The target was a NusG-like N-terminal domain-containing protein from Paenibacillus. Its binding site combined a largely hydrophobic surface, drawn from strands, a helix and the loop following it, with another loop bearing an acidic and an aromatic side chain side by side.

The target sequence, possibly a single domain of the protein, was: MEWYALFVQADKETLVESRIHAVFNEFVCTSLVPKRLMIERRQGIKHAAIKLLFPSYVLIRATMKPEIYYKIMEIPYVIKILNTGSTCKDGCYWTSIDPSEIETILNLVDVNGVIHSSRVMVEGCGFIVEEGPLLGMEDRISKLDNHHNRAKVKLNFIGDSKTVDLAINVSRKP

The starting design, a helical minibinder of 74 residues, was: GETLEEFRKRMKKKLKKENKKGVKVLNELIKVYYKWKKGNEKLKGKYKRILRFAKFFMSEDDVKRLQKLLEENQ

All structures and changes in binding were computed, and none was measured in a laboratory. In the starting model, the binder's third helix laid Phe53, Phe56 and Phe57 around target Leu106, while its Arg52 and Lys55 formed salt bridges with target Glu26. Each round tested one swap against the best design so far, termed the parent sequence.

In the first round, Lys20→Pro appeared detrimental to predicted binding. Neither residue, in the binder's second helix, touched the target consistently, yet binder Arg52 lost its salt bridge and binder Phe56 its contact with target Leu32. Proline lacks the amide hydrogen that helices rely on and may have distorted the fold. The swap was discarded.

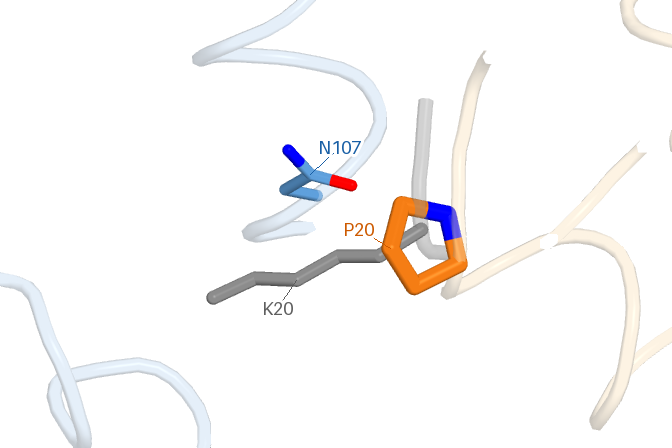
Lys20→Pro is shown with the old side chain in gray, the new one in orange and target Asn107 in blue. Each close-up shows one of several predicted models, with close polar atoms joined by dashes; the text goes by what most predictions agree on, which may be fewer bonds.

Set against the parent sequence, Phe57→Met was predicted to bind more weakly. The phenylalanine had rested on target Leu106, whereas methionine found no lasting partner, suggesting that the rigid ring filled this space better. Binder Phe56 gained a backbone hydrogen bond to target Arg61, but the Arg52 salt bridge disappeared, and Phe57 was kept.

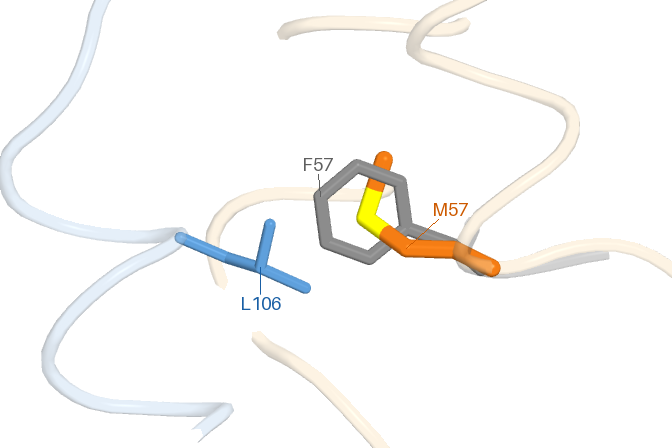
Phe57→Met is shown beside target Leu106.

The Arg49→Tyr variant probably bound less strongly, according to the model, and was set aside. Both residues, in the third helix, only grazed target Val111 and Asn112. Binder Arg52 again lost its salt bridge, but the local contacts offered no explanation.

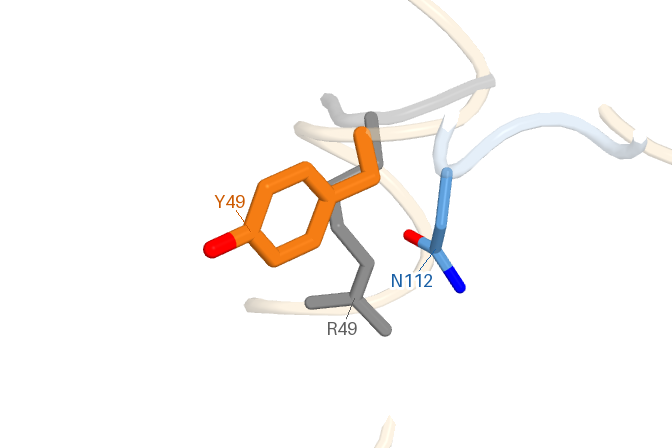
Arg49→Tyr is shown beside target Asn112.

With Met58→Leu introduced, the computed affinity held roughly steady. This residue, in the loop after the third helix, traded a marginal contact with target Arg61 for an equally faint one with Phe27. The parent sequence stood.

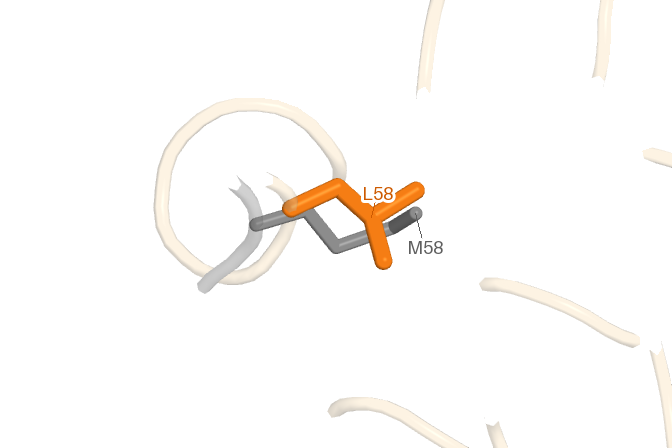
Met58→Leu is shown, with no target residue near enough to draw.

There was reason to expect that Arg8→Phe made binding stronger, and this variant became the parent sequence. Neither residue, in the first helix, had a steady contact with the target, so the effect was presumably indirect, perhaps through altered packing of the binder's helices. Binder Lys21 gained a hydrogen bond to the backbone of target Asn107, the backbone of binder Met58 gained one to target Arg61, and binder Glu60 moved from target Phe27 to Met1. Binder Lys55 also left Phe27, and the Arg52 salt bridge was lost, which suggested that its loss alone had not caused the earlier setbacks.

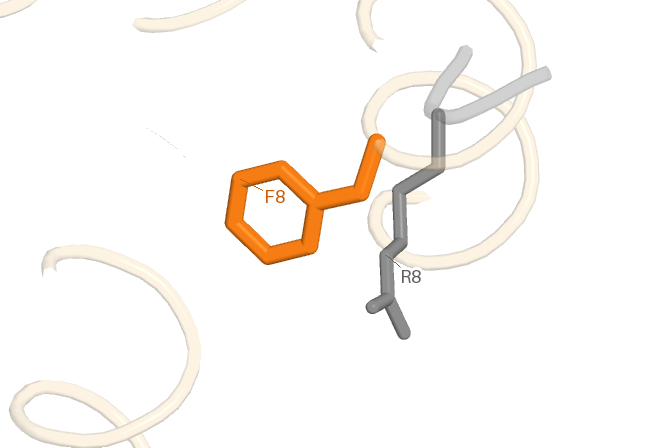
Arg8→Phe is shown with the old binder laid onto the new pose and no target residue near enough to draw.

Had Phe53→Val gone ahead, the parent sequence would have been by far the better binder in the prediction. The phenylalanine had lain against target Leu106, Val109, Asp110 and Val111, and with valine the binder could not be placed reliably. The short, branched side chain probably could not span this patch.

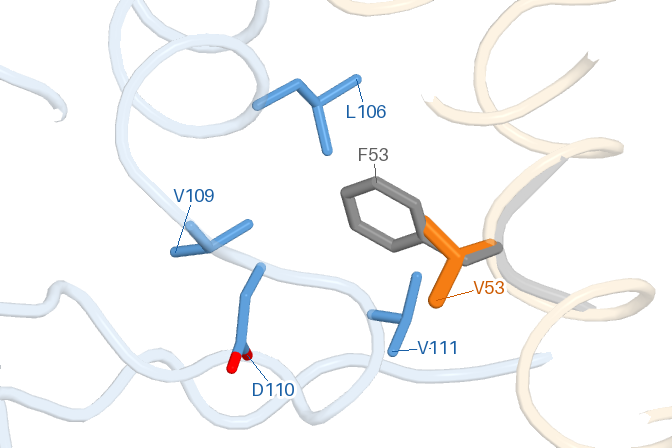
Phe53→Val is shown among target Leu106, Val109, Asp110 and Val111.

Phe53→Tyr appeared severely detrimental to modelled binding and was also rejected. The ring still met target Val109, Asp110 and Val111, but no longer packed against Leu106, and the residue formed hydrogen bonds to the backbone of Leu106 and Val109. Binder Lys21 already bonded to those residues, so the added hydroxyl may have crowded the site for little return.

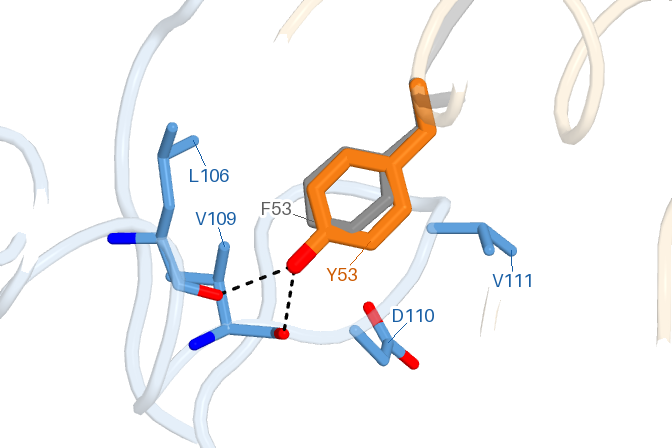
Phe53→Tyr is shown among target Leu106, Val109, Asp110 and Val111.

Compared with the parent sequence, Lys55→Leu gave stronger predicted binding, and it was carried forward. Leucine gave up the lysine's salt bridge with target Glu26, packed instead against Glu26 and Phe27, and preserved the backbone hydrogen bond to Arg61. Along the same helix, binder Lys48 took over the pairing with Glu26 and Leu51 settled against both target loop residues, although binder Lys64 left Phe27. A nonpolar side chain plausibly suited the aromatic ring better, while the neighbouring acid still had a partner.

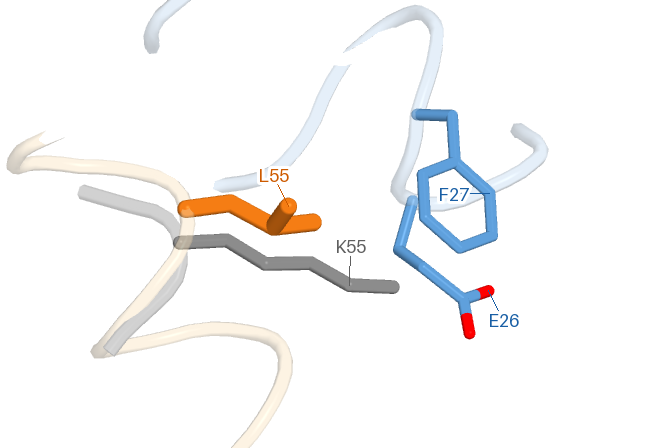
Lys55→Leu is shown beside target Glu26 and Phe27.

The Arg52→Glu variant was predicted to bind less strongly and was dropped. Arginine had leaned on target His21, whereas glutamate lay against Glu26, and binder Leu51 lost its hold on Glu26 and Phe27. Repulsion between the two acids was a likely cause.

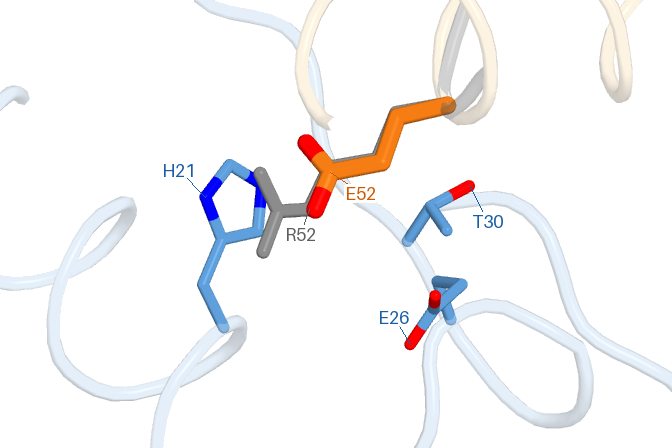
Arg52→Glu is shown with target His21, Glu26 and Thr30.

With Arg49→Lys in place, the modelled affinity was essentially unchanged. Arg49 by now formed a hydrogen bond to target Asn112, which lysine reproduced, though binder Ile50 lost contact with target Val111. Given the tyrosine result, the position seemed to prefer a flexible, basic side chain. Arginine was retained.

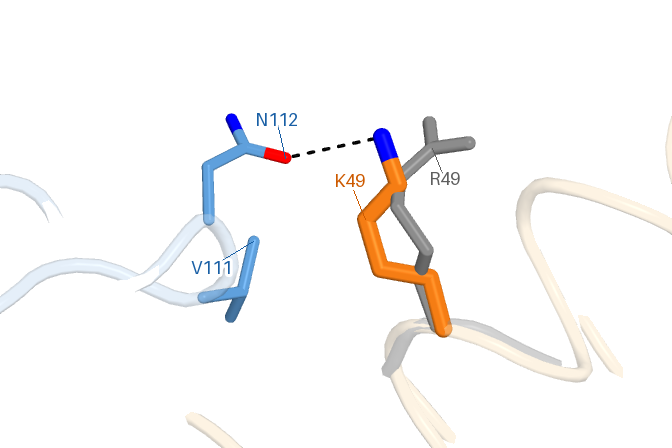
Arg49→Lys is shown beside target Val111 and Asn112.

There was reason to expect that Gln67→Ser made binding neither stronger nor weaker. Both residues, in the fourth helix, touched target Phe27, so side-chain length seemed to matter little here. The swap was not adopted.

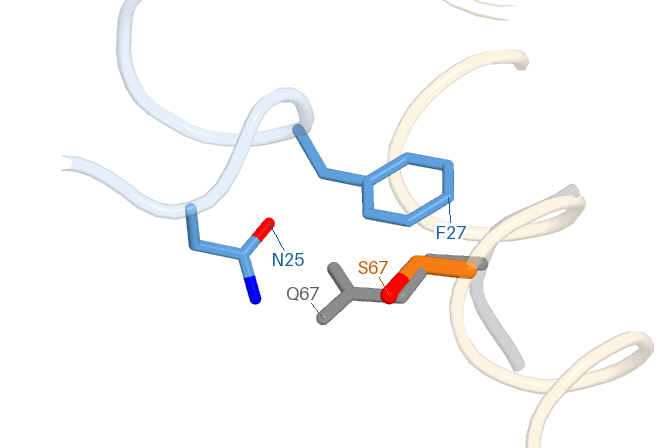
Gln67→Ser is shown beside target Asn25 and Phe27.

Had Phe53→Leu been accepted, the parent sequence would have remained the better predicted binder. Leucine kept the contact with target Val111 but lost Leu106, Val109 and Asp110, and binder Ile50 slipped off Val111. New contacts from binder Phe56 to target Arg61 and from binder Glu60 to the backbone of target Met1 evidently did not compensate. The penalty was milder than with valine or tyrosine, perhaps because leucine was fairly bulky and wholly nonpolar.

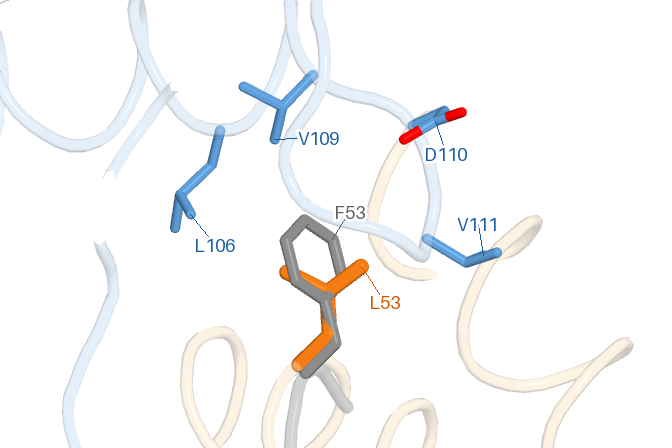
Phe53→Leu is shown among target Leu106, Val109, Asp110 and Val111.

Val25→Thr appeared inconsequential for predicted binding, and valine stayed. These similarly shaped residues in the second helix only brushed target Val111, which probably explained why a hydroxyl was tolerated.

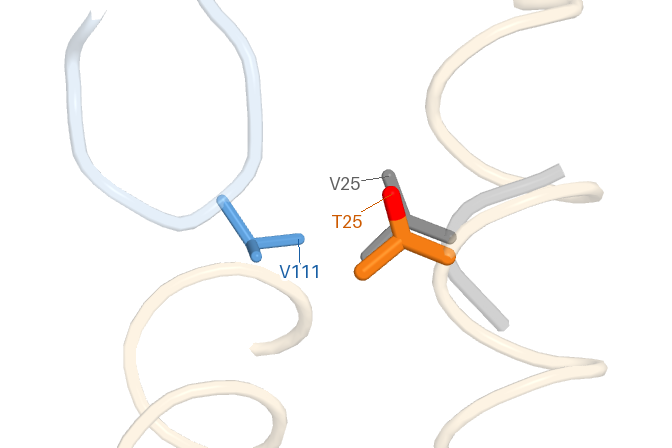
Val25→Thr is shown beside target Val111.

Relative to the parent sequence, Leu55→His gave weaker computed binding and was rejected. Histidine kept the contact with target Glu26 and the backbone bond to Arg61, but lost Phe27. The Lys48 salt bridge and Leu51 packing, which the binder had gained with leucine, vanished too. Like lysine, the more polar histidine seemed less able to seat the helix against this loop.

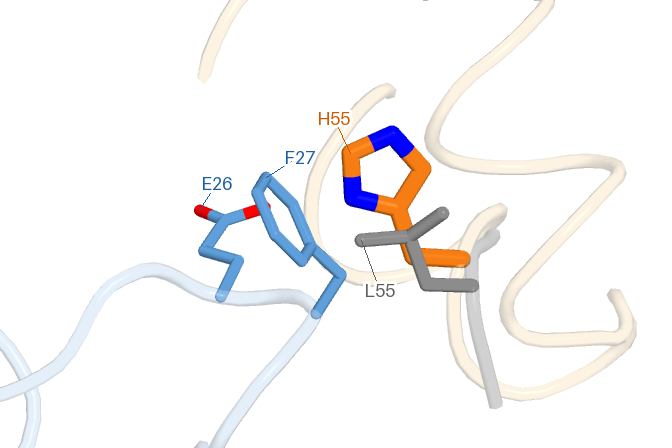
Leu55→His is shown beside target Glu26 and Phe27.

The Met58→Phe variant probably bound about as strongly, by the model's estimate, and was not taken up. The hydrogen bond to target Arg61 persisted, and binder Leu66 gained a contact with target Phe27. Position 58 bonded through its backbone, consistent with its tolerance of both leucine and phenylalanine.

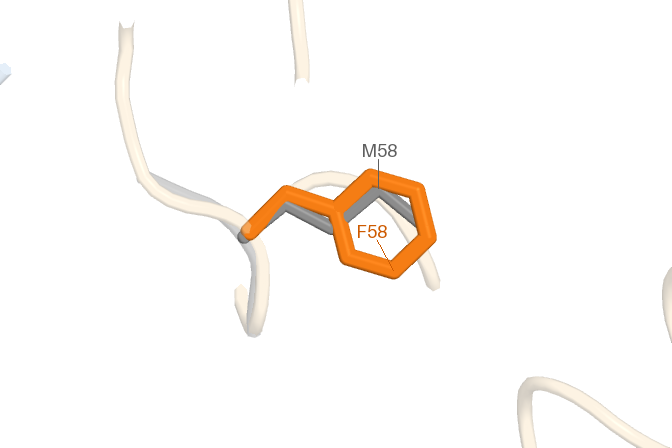
Met58→Phe is shown, with no target residue close enough to include.

With Ser59→Tyr introduced, the predicted affinity held about level, so serine remained. Either residue at this loop position made only glancing contact with target Arg61, and the larger ring apparently found nothing further to engage.

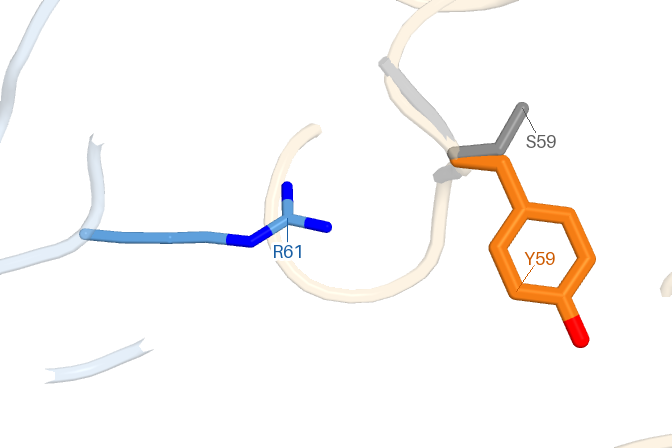
Ser59→Tyr is shown beside target Arg61.

There was reason to expect that Phe53→Asp made binding far weaker, and it was discarded. Without the ring that had covered target Leu106, Val109, Asp110 and Val111, no dependable arrangement of the complex emerged. Aspartate would have placed a short, charged group among nonpolar residues and beside another acid, which was probably costly on both counts.

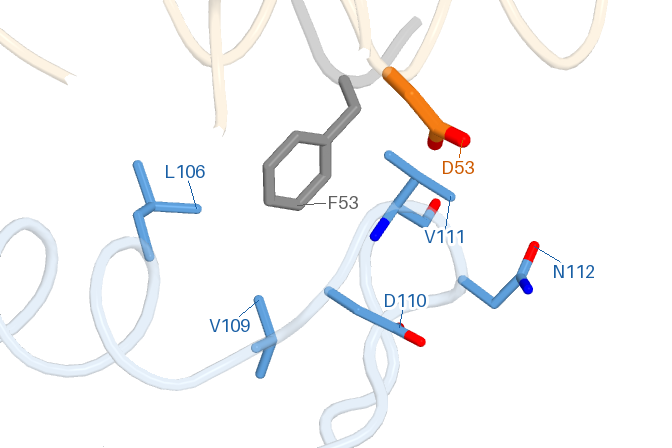
Phe53→Asp is shown among target Leu106, Val109, Asp110, Val111 and Asn112.

The best design thus carried Arg8→Phe and Lys55→Leu. Its interface was modelled with confidence, and it was predicted to bind far better than the starting design. Its sequence was: GETLEEFFKRMKKKLKKENKKGVKVLNELIKVYYKWKKGNEKLKGKYKRILRFALFFMSEDDVKRLQKLLEENQ

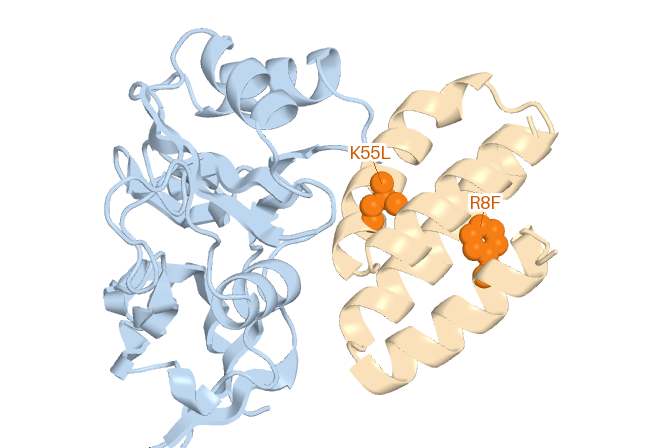
The final complex is shown with the target in pale blue, the binder in pale orange and the side chains that differ from the start as orange spheres.

Overall, the predictions favored a binder whose third helix presented a nonpolar, aromatic face. Position 53 needed phenylalanine against target Leu106 and Val109 to Val111, and position 57 did better with phenylalanine than methionine. Binder Phe56, never varied, covered target Trp3, Thr30, Leu32 and Leu106. At target Glu26 and Phe27, the preferred arrangement was leucine at binder position 55, supported by Leu51, with Lys48 supplying the countercharge. Basic residues suited binder positions 49 and 52, near target Asn112 and His21 respectively. Hydrogen bonds from binder Lys21 to the target backbone, and from the binder backbone at 55 and 58 to target Arg61, accompanied this packing. Away from the interface, phenylalanine was favored over arginine at position 8, while positions 25, 58, 59 and 67 tolerated the swaps tried. The predictions argued against smaller, hydroxylated or charged residues at 53, polar residues at 55, an acid at 52, tyrosine at 49 and proline at 20 in the second helix.